The target was an RNA polymerase sigma-70 region 4 domain-containing protein from Desulfosporosinus: MYDNNKIINAMEKCLNNSERTIFKARHGIESVPMTLEQLCSHFNISRDVLKSIESKVLRYLEQEEN

The starting binder was an antibody Fv: VH: QVQLVQSGAEVKKPGSSVKVSCKASGGIFRRFSISWVRQAPGQGLEWMGWISIIFGRTNYAQKFQGRVIITADESSNTAYMELNSLKSEDTAVYYCAKEQDYTFLDVDDDLDGLMEIWGQGTMVTVSS VL: DIVLTQTPLSLPVSLGDQASISCRSSQSLLDSNGNSLLHWYLQKPGQSPKLLIYKASNRASGVPDRFSGSGSGTDFTLKISRVEAEDLGVYFCSQSLQYPITTFGAGTKLELK

The two are predicted to dock like this:
């Protein structure tokens, strides 16, 4: 479990503006979290796009640990 | 390979709280998503909530919102479910279940929510 | 929330019978890729549930081929071609379309006559 400050820094460093909006909505950062179905419908994106966004954040966080 | 071992049975009074533990062995614990599911005697399965350990995100069934707290401790590879303000209706076996590991590059959203590995269950009895 | 309705709630059988269990969803369970996010679990007496079928028709690892799942969208069926004693227990359908929210059907108890 990553500290919130690390997650916030990671999404600012490795995501563009639209990707950050999606990530925040998914994880309830500054809002109530959306379910996968709600998020895909609201942003008109596929589940694969969401997983790509999450993978970018996670990859950044794991690289910092190493 | 991954195993989930839960804490022992508990007898509780109405109005008290219970905290059930779910210790994982094998795998990379921070990559797990864990659901908690309960089963009252002779009844069906009832999903209570979920945690994404890596992002520290929780989601709770509406019925339990405000009464359930799901947490994880990476230092002990243990997830916890705490249920507050216990009632006799909360008498049940409580299960933890691990979903597929979160994948980074070869995303397959279709496997989300599949509970592959289950703990042995923890009987919680709430009686006057 | 999505409601899953299982029929029958109790299914008495003799060993060697074919068994058929239905799960109906209040909403389509199709995802954007055309997969039906409907899964089947078996809970044998005194045991934890175990994943049996995922995405309507895919057998989980170690599940015998006498188990088959079918259906799409809202109507799903689990079939057992020849019931064996180890198949007895309660079968639950579940949906993951609203992940992380999960819902279960009420269960179908497969039991001896």
């Amino acid at each position: 479990m990553y500290d919130n400050n690390k997650i916030i820094n990671a999404m600012e460093k490795c995501l563009n503006n639209s990707e950050r909006t999606i990530f925040k909505a998914r994880h309830g950062i500054e809002s109530v979290p959306m379910t996968l179905e709600q998020l895909c419908s609201h942003f008109n994106i596929s589940r694969d796009v969401l997983k790509s966004i999450e993978s970018k954040v996670l990859r950044y966080l794991e690289q910092e640990e190493n | 390979q991954v195993q989930l071992v839960q804490s022992g049975a508990e007898v509780k009074k109405p109005g008290s709280s219970v905290k059930v533990s779910c210790k994982a062995s094998g795998g990379i614990f921070r990559r797990f998503s864990i659901s908690w599911v309960r089963q009252a005697p002779g009844q069906g399965l009832e999903w209570m909530g979920w945690i994404s350990i890596i992002f520290g995100r929780t989601n709770y069934a509406q019925k339990f919102q405000g009464r359930v707290i799901i947490t994880a401790d990476e230092s002990s590879n243990t997830a916890y479910m705490e249920l507050n303000s216990l009632k006799s209706e909360d008498t049940a076996v409580y299960y933890c279940a691990k979903e597929q590991d979160y994948t980074f590059l070869d995303v397959d959203d279709d496997l989300d929510g599949l509970m592959e590995i289950w703990g042995q269950g923890t009987m919680v009895t709430v009686s006057s | 929330d999505i409601v899953l309705t299982q029929t029958p709630l109790s299914l008495p059988v003799s060993l060697g019978d074919q068994a058929s269990i239905s799960c109906r969803s209040s909403q389509s369970l199709l995802d954007s890729n055309g997969n039906s996010l409907l899964h089947w679990y078996l809970q044998k007496p005194g045991q934890s549930p175990k994943l049996l079928i995922y995405k309507a028709s895919n057998r989980a690892s170690g599940v015998p081929d006498r188990f088959s799942g079918s259906g799409s969208g809202t109507d799903f069926t689990l079939k057992i071609s020849r019931v064996e004693a180890e198949d007895l227990g309660v079968y639950f359908c579940s949906q993951s379309l609203q992940y992380p929210i999960t819902t279960f059907g009420a269960g179908t108890k497969l039991e001896l006559k």

The site was largely helical. The heavy chain covered the target's N-terminal Met1 and Tyr2, a patch formed by Phe23, His27 and Leu58, and the acidic Glu62 and Glu65. The light chain met Leu36, Glu37 and Arg47. Below, H: and L: mark heavy- and light-chain residues, numbered sequentially along each chain, and target residues have no prefix. All structures, and the effect of every swap, were computed predictions rather than measurements.

Trial 1 put serine in place of H:Arg30 and valine in place of L:Ile101. The arginine had hydrogen-bonded to Tyr2 and formed salt bridges with Glu62 and Glu65, while the isoleucine only grazed Thr35. The pair was predicted to impair binding, so the starting design remained the template, meaning the best design so far. The variant could not be placed reliably on the target. Lost charge pairing was a plausible cause, though the swaps were not separated.

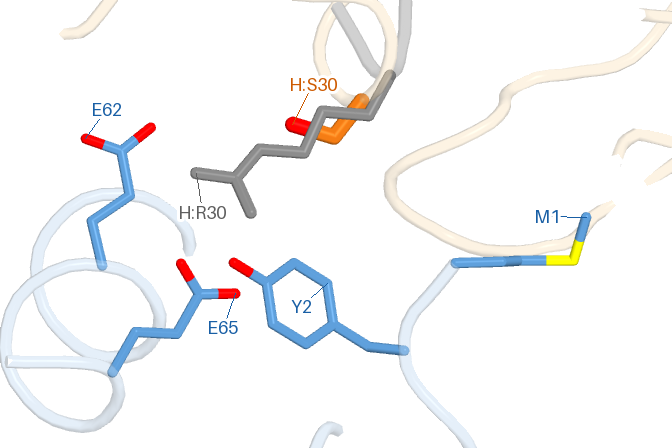
Serine in place of H:Arg30, near Tyr2, Glu62 and Glu65, with the old side chain gray, the new one orange and target residues blue. Only one of the repeated predictions is pictured each time, with dashes for its possible hydrogen bonds; the text counts only contacts that most of the models share.

Trial 2 tried valine in place of L:Tyr99, whose backbone hydrogen-bonded to that of Leu36. The swap was predicted to be neutral and was not kept. Valine preserved the bond and packed against Leu36, while H:Asp110 lost its salt bridge to Arg47. A main-chain contact probably depended little on the side chain.

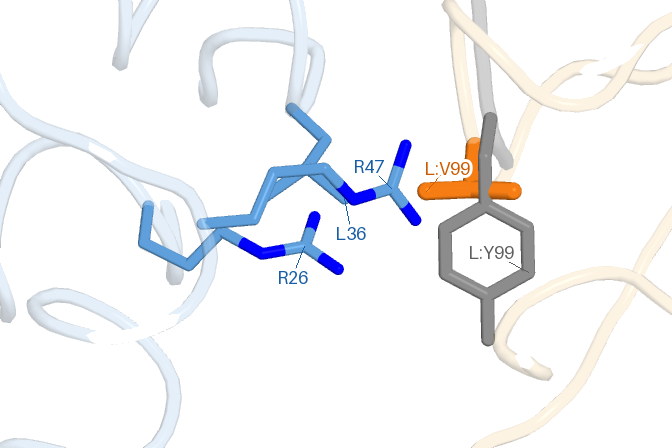
Valine in place of L:Tyr99, with Arg26, Leu36 and Arg47.

Trial 3 introduced threonine in place of H:Arg57, which lay against His27 and hydrogen-bonded to its backbone. This was predicted to improve binding, and the variant became the template. Threonine hydrogen-bonded to His27 and packed against both it and Pro33. H:Val107 lost its packing with Lys51, but new hydrogen bonds joined L:Asn33 to Asp48, L:Leu97 to Arg47 and L:Gln98 to Glu37. The shorter side chain may have let the whole Fv settle more favorably.

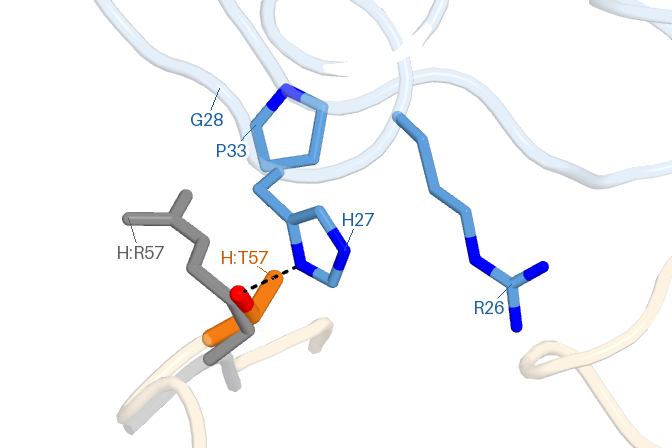
Threonine in place of H:Arg57, with Arg26, His27 and Pro33.

Trial 4 combined lysine in place of H:Phe55, which rested on Phe23 and His27, with serine in place of L:Pro100, which rested on Thr35. Together they were predicted to be strongly deleterious. No dependable binding geometry emerged. Putting a charge into an aromatic patch and loosening a loop could each have contributed.

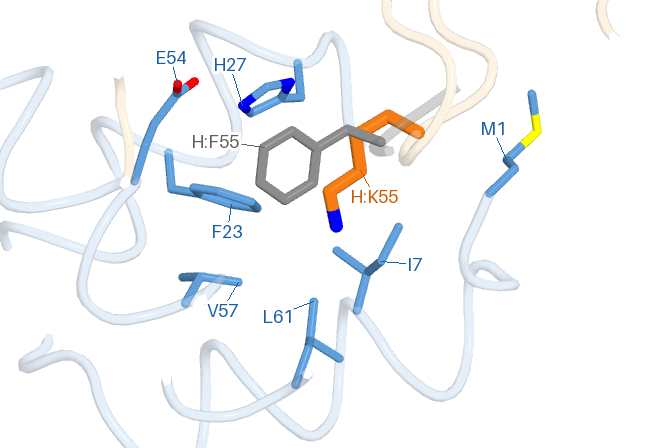
Lysine in place of H:Phe55, laid onto the earlier design's pose, near Ile7, Phe23, His27 and Val57.

In trial 5, phenylalanine went in place of L:Ile101, by then packed against Thr35. The prediction was for impaired binding. The ring still met Thr35, but neighboring L:Pro100 no longer did, H:Thr57 left Pro33, and the H:Asp112 salt bridge to Lys51 disappeared. The extra bulk probably shifted the fit.

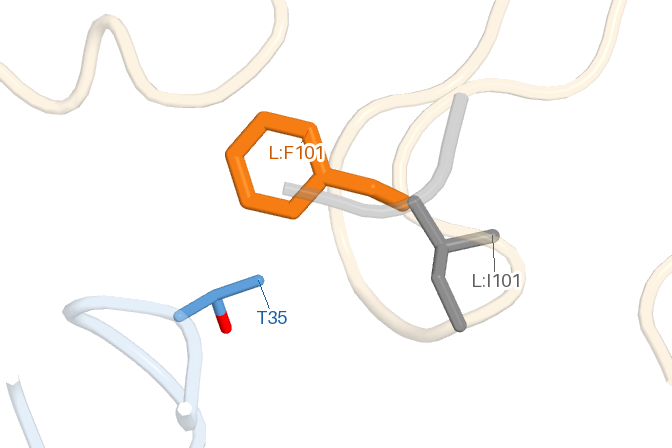
Phenylalanine in place of L:Ile101, beside Thr35, with the old binder laid onto the new pose.

Trial 6 changed CDR-H3, with proline in place of H:Phe104 and phenylalanine in place of H:Leu105. Neither old residue held a steady contact in the template, although H:Phe104 had originally touched Leu58 and Glu62. The pair was predicted to be beneficial, and both swaps were carried forward. Proline packed against Ser55 and Leu58, the new phenylalanine against Arg59, and H:Phe55 reached Glu54. The links from H:Arg31 to Glu62 and from L:Asn33 to Asp48 were lost. Proline may have shaped the loop to present the adjacent ring to the helix, but neither swap could be credited alone.

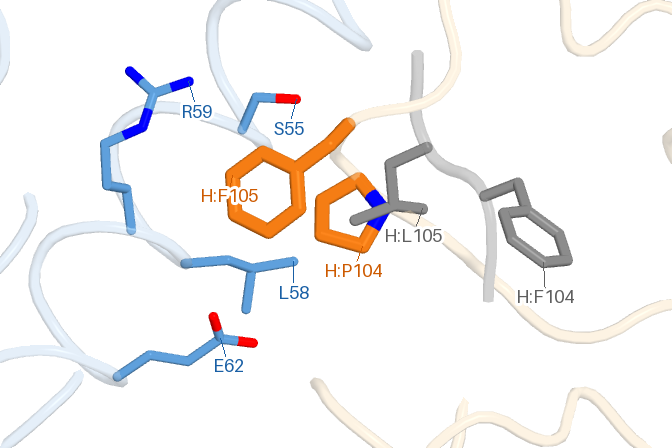
Proline in place of H:Phe104 and phenylalanine in place of H:Leu105, near Ser55, Leu58 and Arg59, with the old binder laid onto the new pose.

Trial 7 put phenylalanine in place of L:Leu37, which just brushed Arg47. Binding was predicted to improve, making this the new template. The ring packed against Arg47, probably offering the arginine a broader, flatter surface than leucine could. H:Arg31 regained Glu62 and H:Phe55 added Ile7 and Val57, while H:Trp50 lost Arg26 and H:Asn59 lost its hydrogen bonds to Arg26 and Pro33.

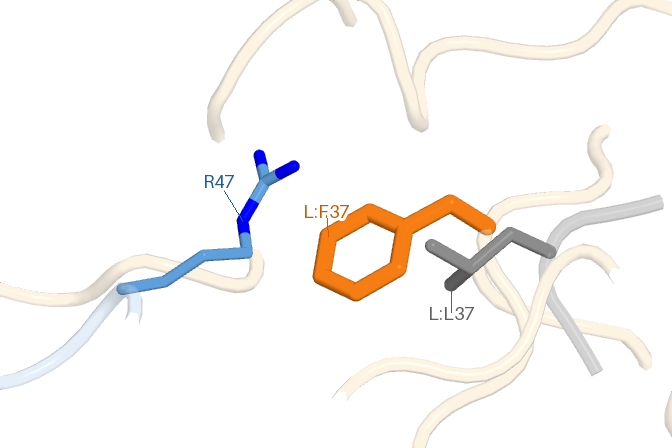
Phenylalanine in place of L:Leu37, beside Arg47.

Trial 8 paired valine in place of H:Ile54 with phenylalanine in place of H:Tyr102. Both old residues touched Leu58, and the isoleucine also held Tyr2 through packing and a backbone hydrogen bond. The combination was predicted to be deleterious. Valine kept Tyr2 but lost Leu58, and H:Phe55 lost Leu58 too, while H:Phe102 lay against Glu54 and Leu58. Thinner hydrophobic cover over Leu58 was a likely reason, though either swap might have been responsible.

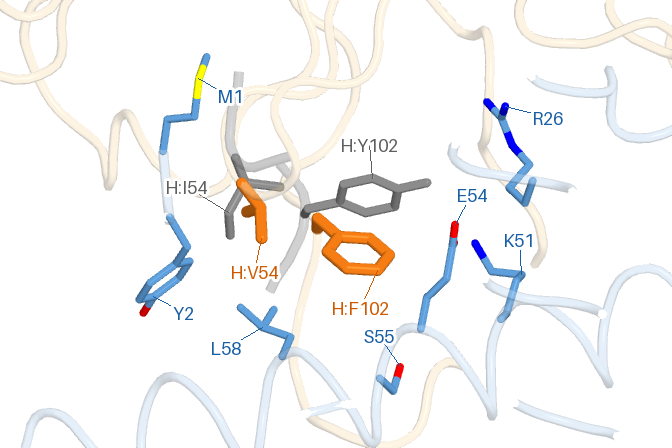
Valine in place of H:Ile54 and phenylalanine in place of H:Tyr102, with Tyr2, Glu54 and Leu58.

Trial 9 again used phenylalanine in place of H:Tyr102, the Leu58 contact, now with aspartate in place of L:Pro100, which sat on Thr35. These swaps were predicted to impair binding severely. The phenylalanine touched Glu54, Ser55 and Leu58, and the aspartate formed a salt bridge with Arg26. However, H:Phe55 came away from Ile7 and Leu58, and H:Thr57 from Pro33, losses that may have outweighed the gains.

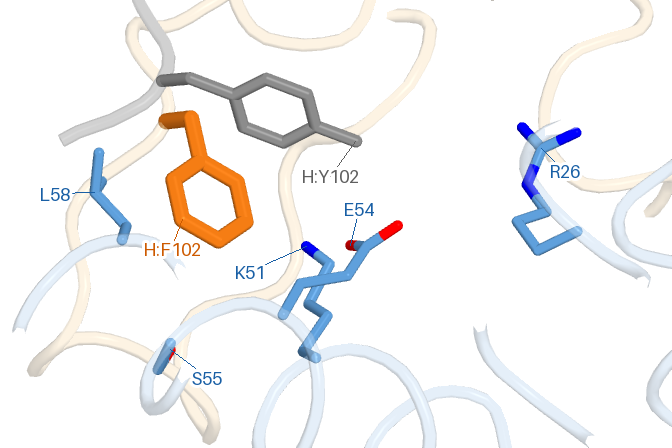
Phenylalanine in place of H:Tyr102, with Glu54, Ser55 and Leu58.

Trial 10 tested aspartate in place of L:Pro100 alone, at the same contact with Thr35. It too was predicted to be strongly deleterious, so this swap could account for the previous result without the tyrosine change. Aspartate paired with Arg26, touched Thr35 and hydrogen-bonded to the Leu36 backbone. Yet H:Phe55 lost Ile7 and Val57, and H:Pro104 lost a backbone hydrogen bond to Arg59. Proline's rigidity probably mattered more than the added polar contacts, which also carry a cost in shedding water.

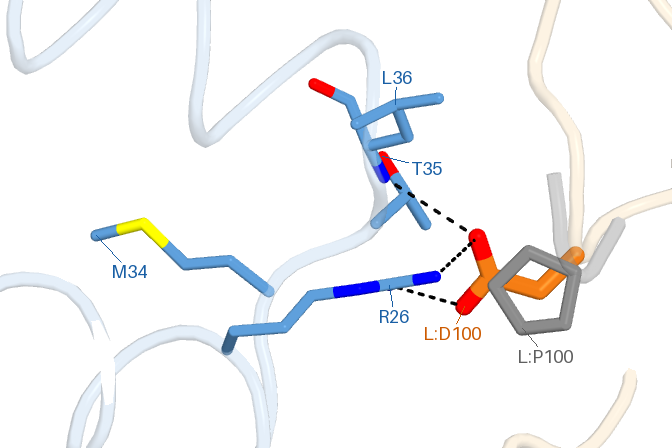
Aspartate in place of L:Pro100, with Arg26, Thr35 and Leu36.

Trial 11 introduced aspartate in place of H:Ser52, which had no consistent partner on the target. Predicted binding was impaired. The aspartate barely reached His27, and although H:Tyr102 gained Lys51 and Ser55, H:Phe55 lost Leu58 and H:Pro104 lost Arg59. A poorly paired charge may have disturbed the nearby packing.

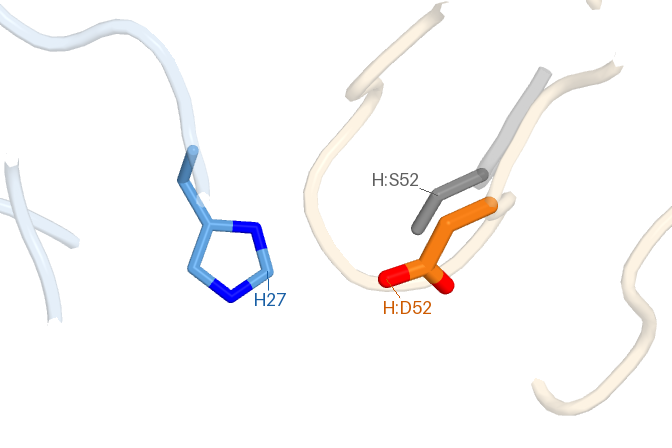
Aspartate in place of H:Ser52, beside His27.

In trial 12, proline went in place of L:Ser96, which skimmed Arg47. The swap was predicted to be deleterious. Proline made no lasting target contact. H:Tyr102 gained Glu54, but H:Arg31 lost Glu62, H:Phe55 lost Val57 and H:Pro104 lost its hydrogen bond to Arg59. Proline may have distorted CDR-L3, though the local contacts did not show why.

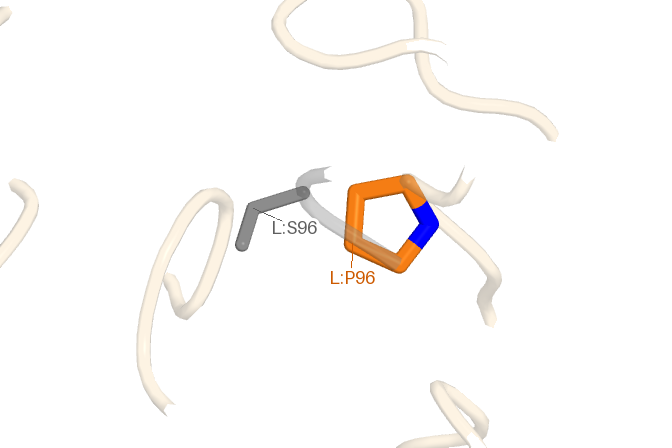
Proline in place of L:Ser96, with no target residue close enough to draw.

Trial 13 put arginine in place of L:Asn33, which in this template again hydrogen-bonded to Asp48. This was predicted to impair binding. Despite its complementary charge, arginine found no steady partner and was perhaps too long for the spacing. H:Trp50 and H:Asn59 returned to Arg26, while H:Phe55 withdrew from Ile7 and Val57.

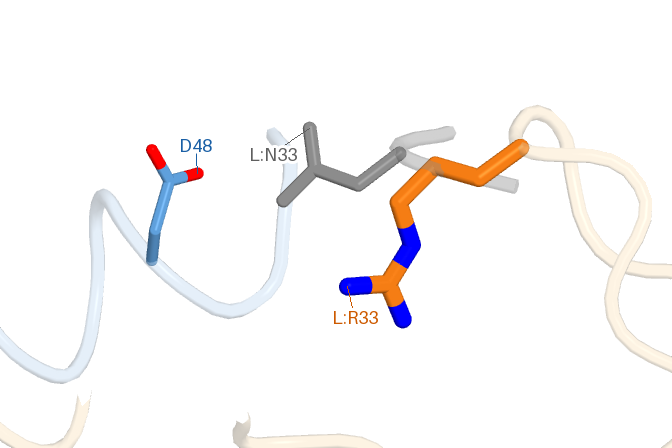
Arginine in place of L:Asn33, with Asp48.

Trial 14 tried alanine in place of H:Val107, which lightly touched Lys51 and Ser55. The change was predicted to be deleterious. Alanine held no steady contact, and H:Pro104 came away from Arg59 and Glu62, suggesting that valine had helped position the loop.

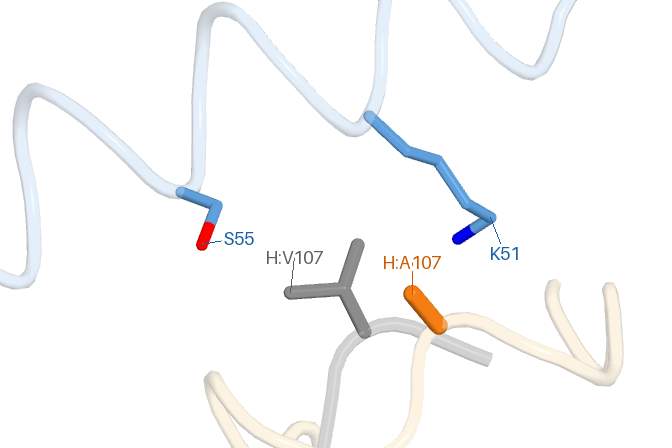
Alanine in place of H:Val107, with Lys51 and Ser55.

Trial 15 introduced asparagine in place of H:Phe55, which nestled among Ile7, Phe23, His27, Val57 and Leu58. Binding was predicted to be greatly impaired. The complex could no longer be modelled with confidence. A small polar amide presumably could not fill this largely hydrophobic pocket, consistent with the earlier variant carrying lysine here.

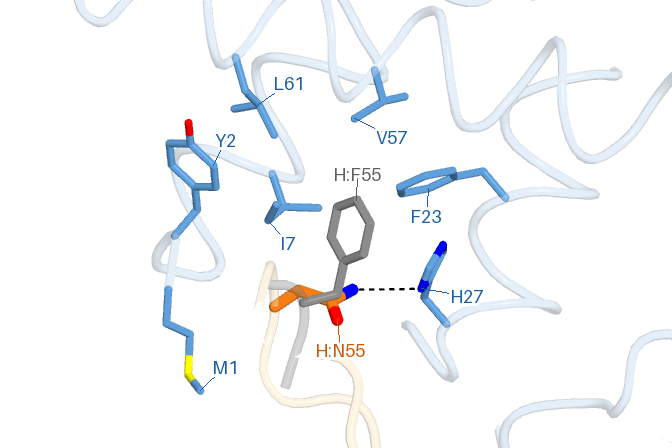
Asparagine in place of H:Phe55, with Ile7, Phe23, His27 and Val57.

The best design was the template from trial 7, carrying H:Thr57, H:Pro104, H:Phe105 and L:Phe37. It was predicted to bind far better than the start, with moderate confidence in its modelled interface.

Its sequence was: VH: QVQLVQSGAEVKKPGSSVKVSCKASGGIFRRFSISWVRQAPGQGLEWMGWISIIFGTTNYAQKFQGRVIITADESSNTAYMELNSLKSEDTAVYYCAKEQDYTPFDVDDDLDGLMEIWGQGTMVTVSS VL: DIVLTQTPLSLPVSLGDQASISCRSSQSLLDSNGNSFLHWYLQKPGQSPKLLIYKASNRASGVPDRFSGSGSGTDFTLKISRVEAEDLGVYFCSQSLQYPITTFGAGTKLELK

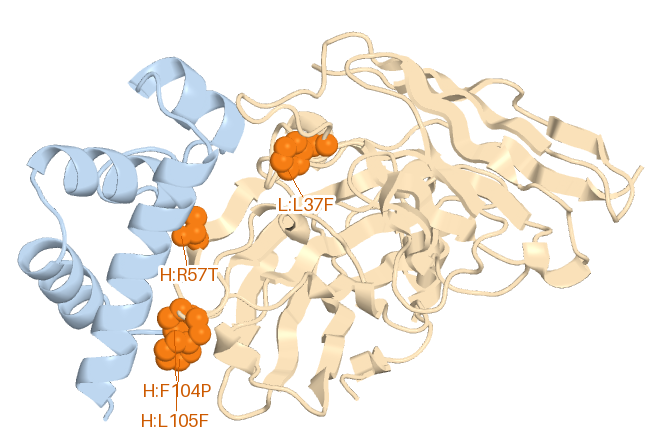
The whole final complex, with the target pale blue, the binder pale orange and the side chains that differ from the start as orange spheres.

For this target, the predictions favored a hydrophobic center, with an aromatic ring at H:55 in the pocket around Phe23, and H:Ile54 and H:Tyr102 covering Leu58. Around it they favored a short hydrogen-bonding side chain at H:57 for His27, the H:Pro104 and H:Phe105 pair along Leu58 and Arg59, and an aromatic face at L:37 for Arg47. The best model also kept H:Arg30 and H:Arg31 opposite Glu65 and Glu62, L:Asn33 on Asp48, and L:Pro100 and L:Ile101 on Thr35. Position L:99, bonded through its backbone, tolerated valine.

The predictions most disfavored a polar residue at H:55 and aspartate at L:100. They also went against aspartate at H:52, arginine at L:33, proline at L:96, a bulky ring at L:101 and trimming H:107 to alanine. New polar contacts elsewhere did not make up for looser packing around H:Phe55.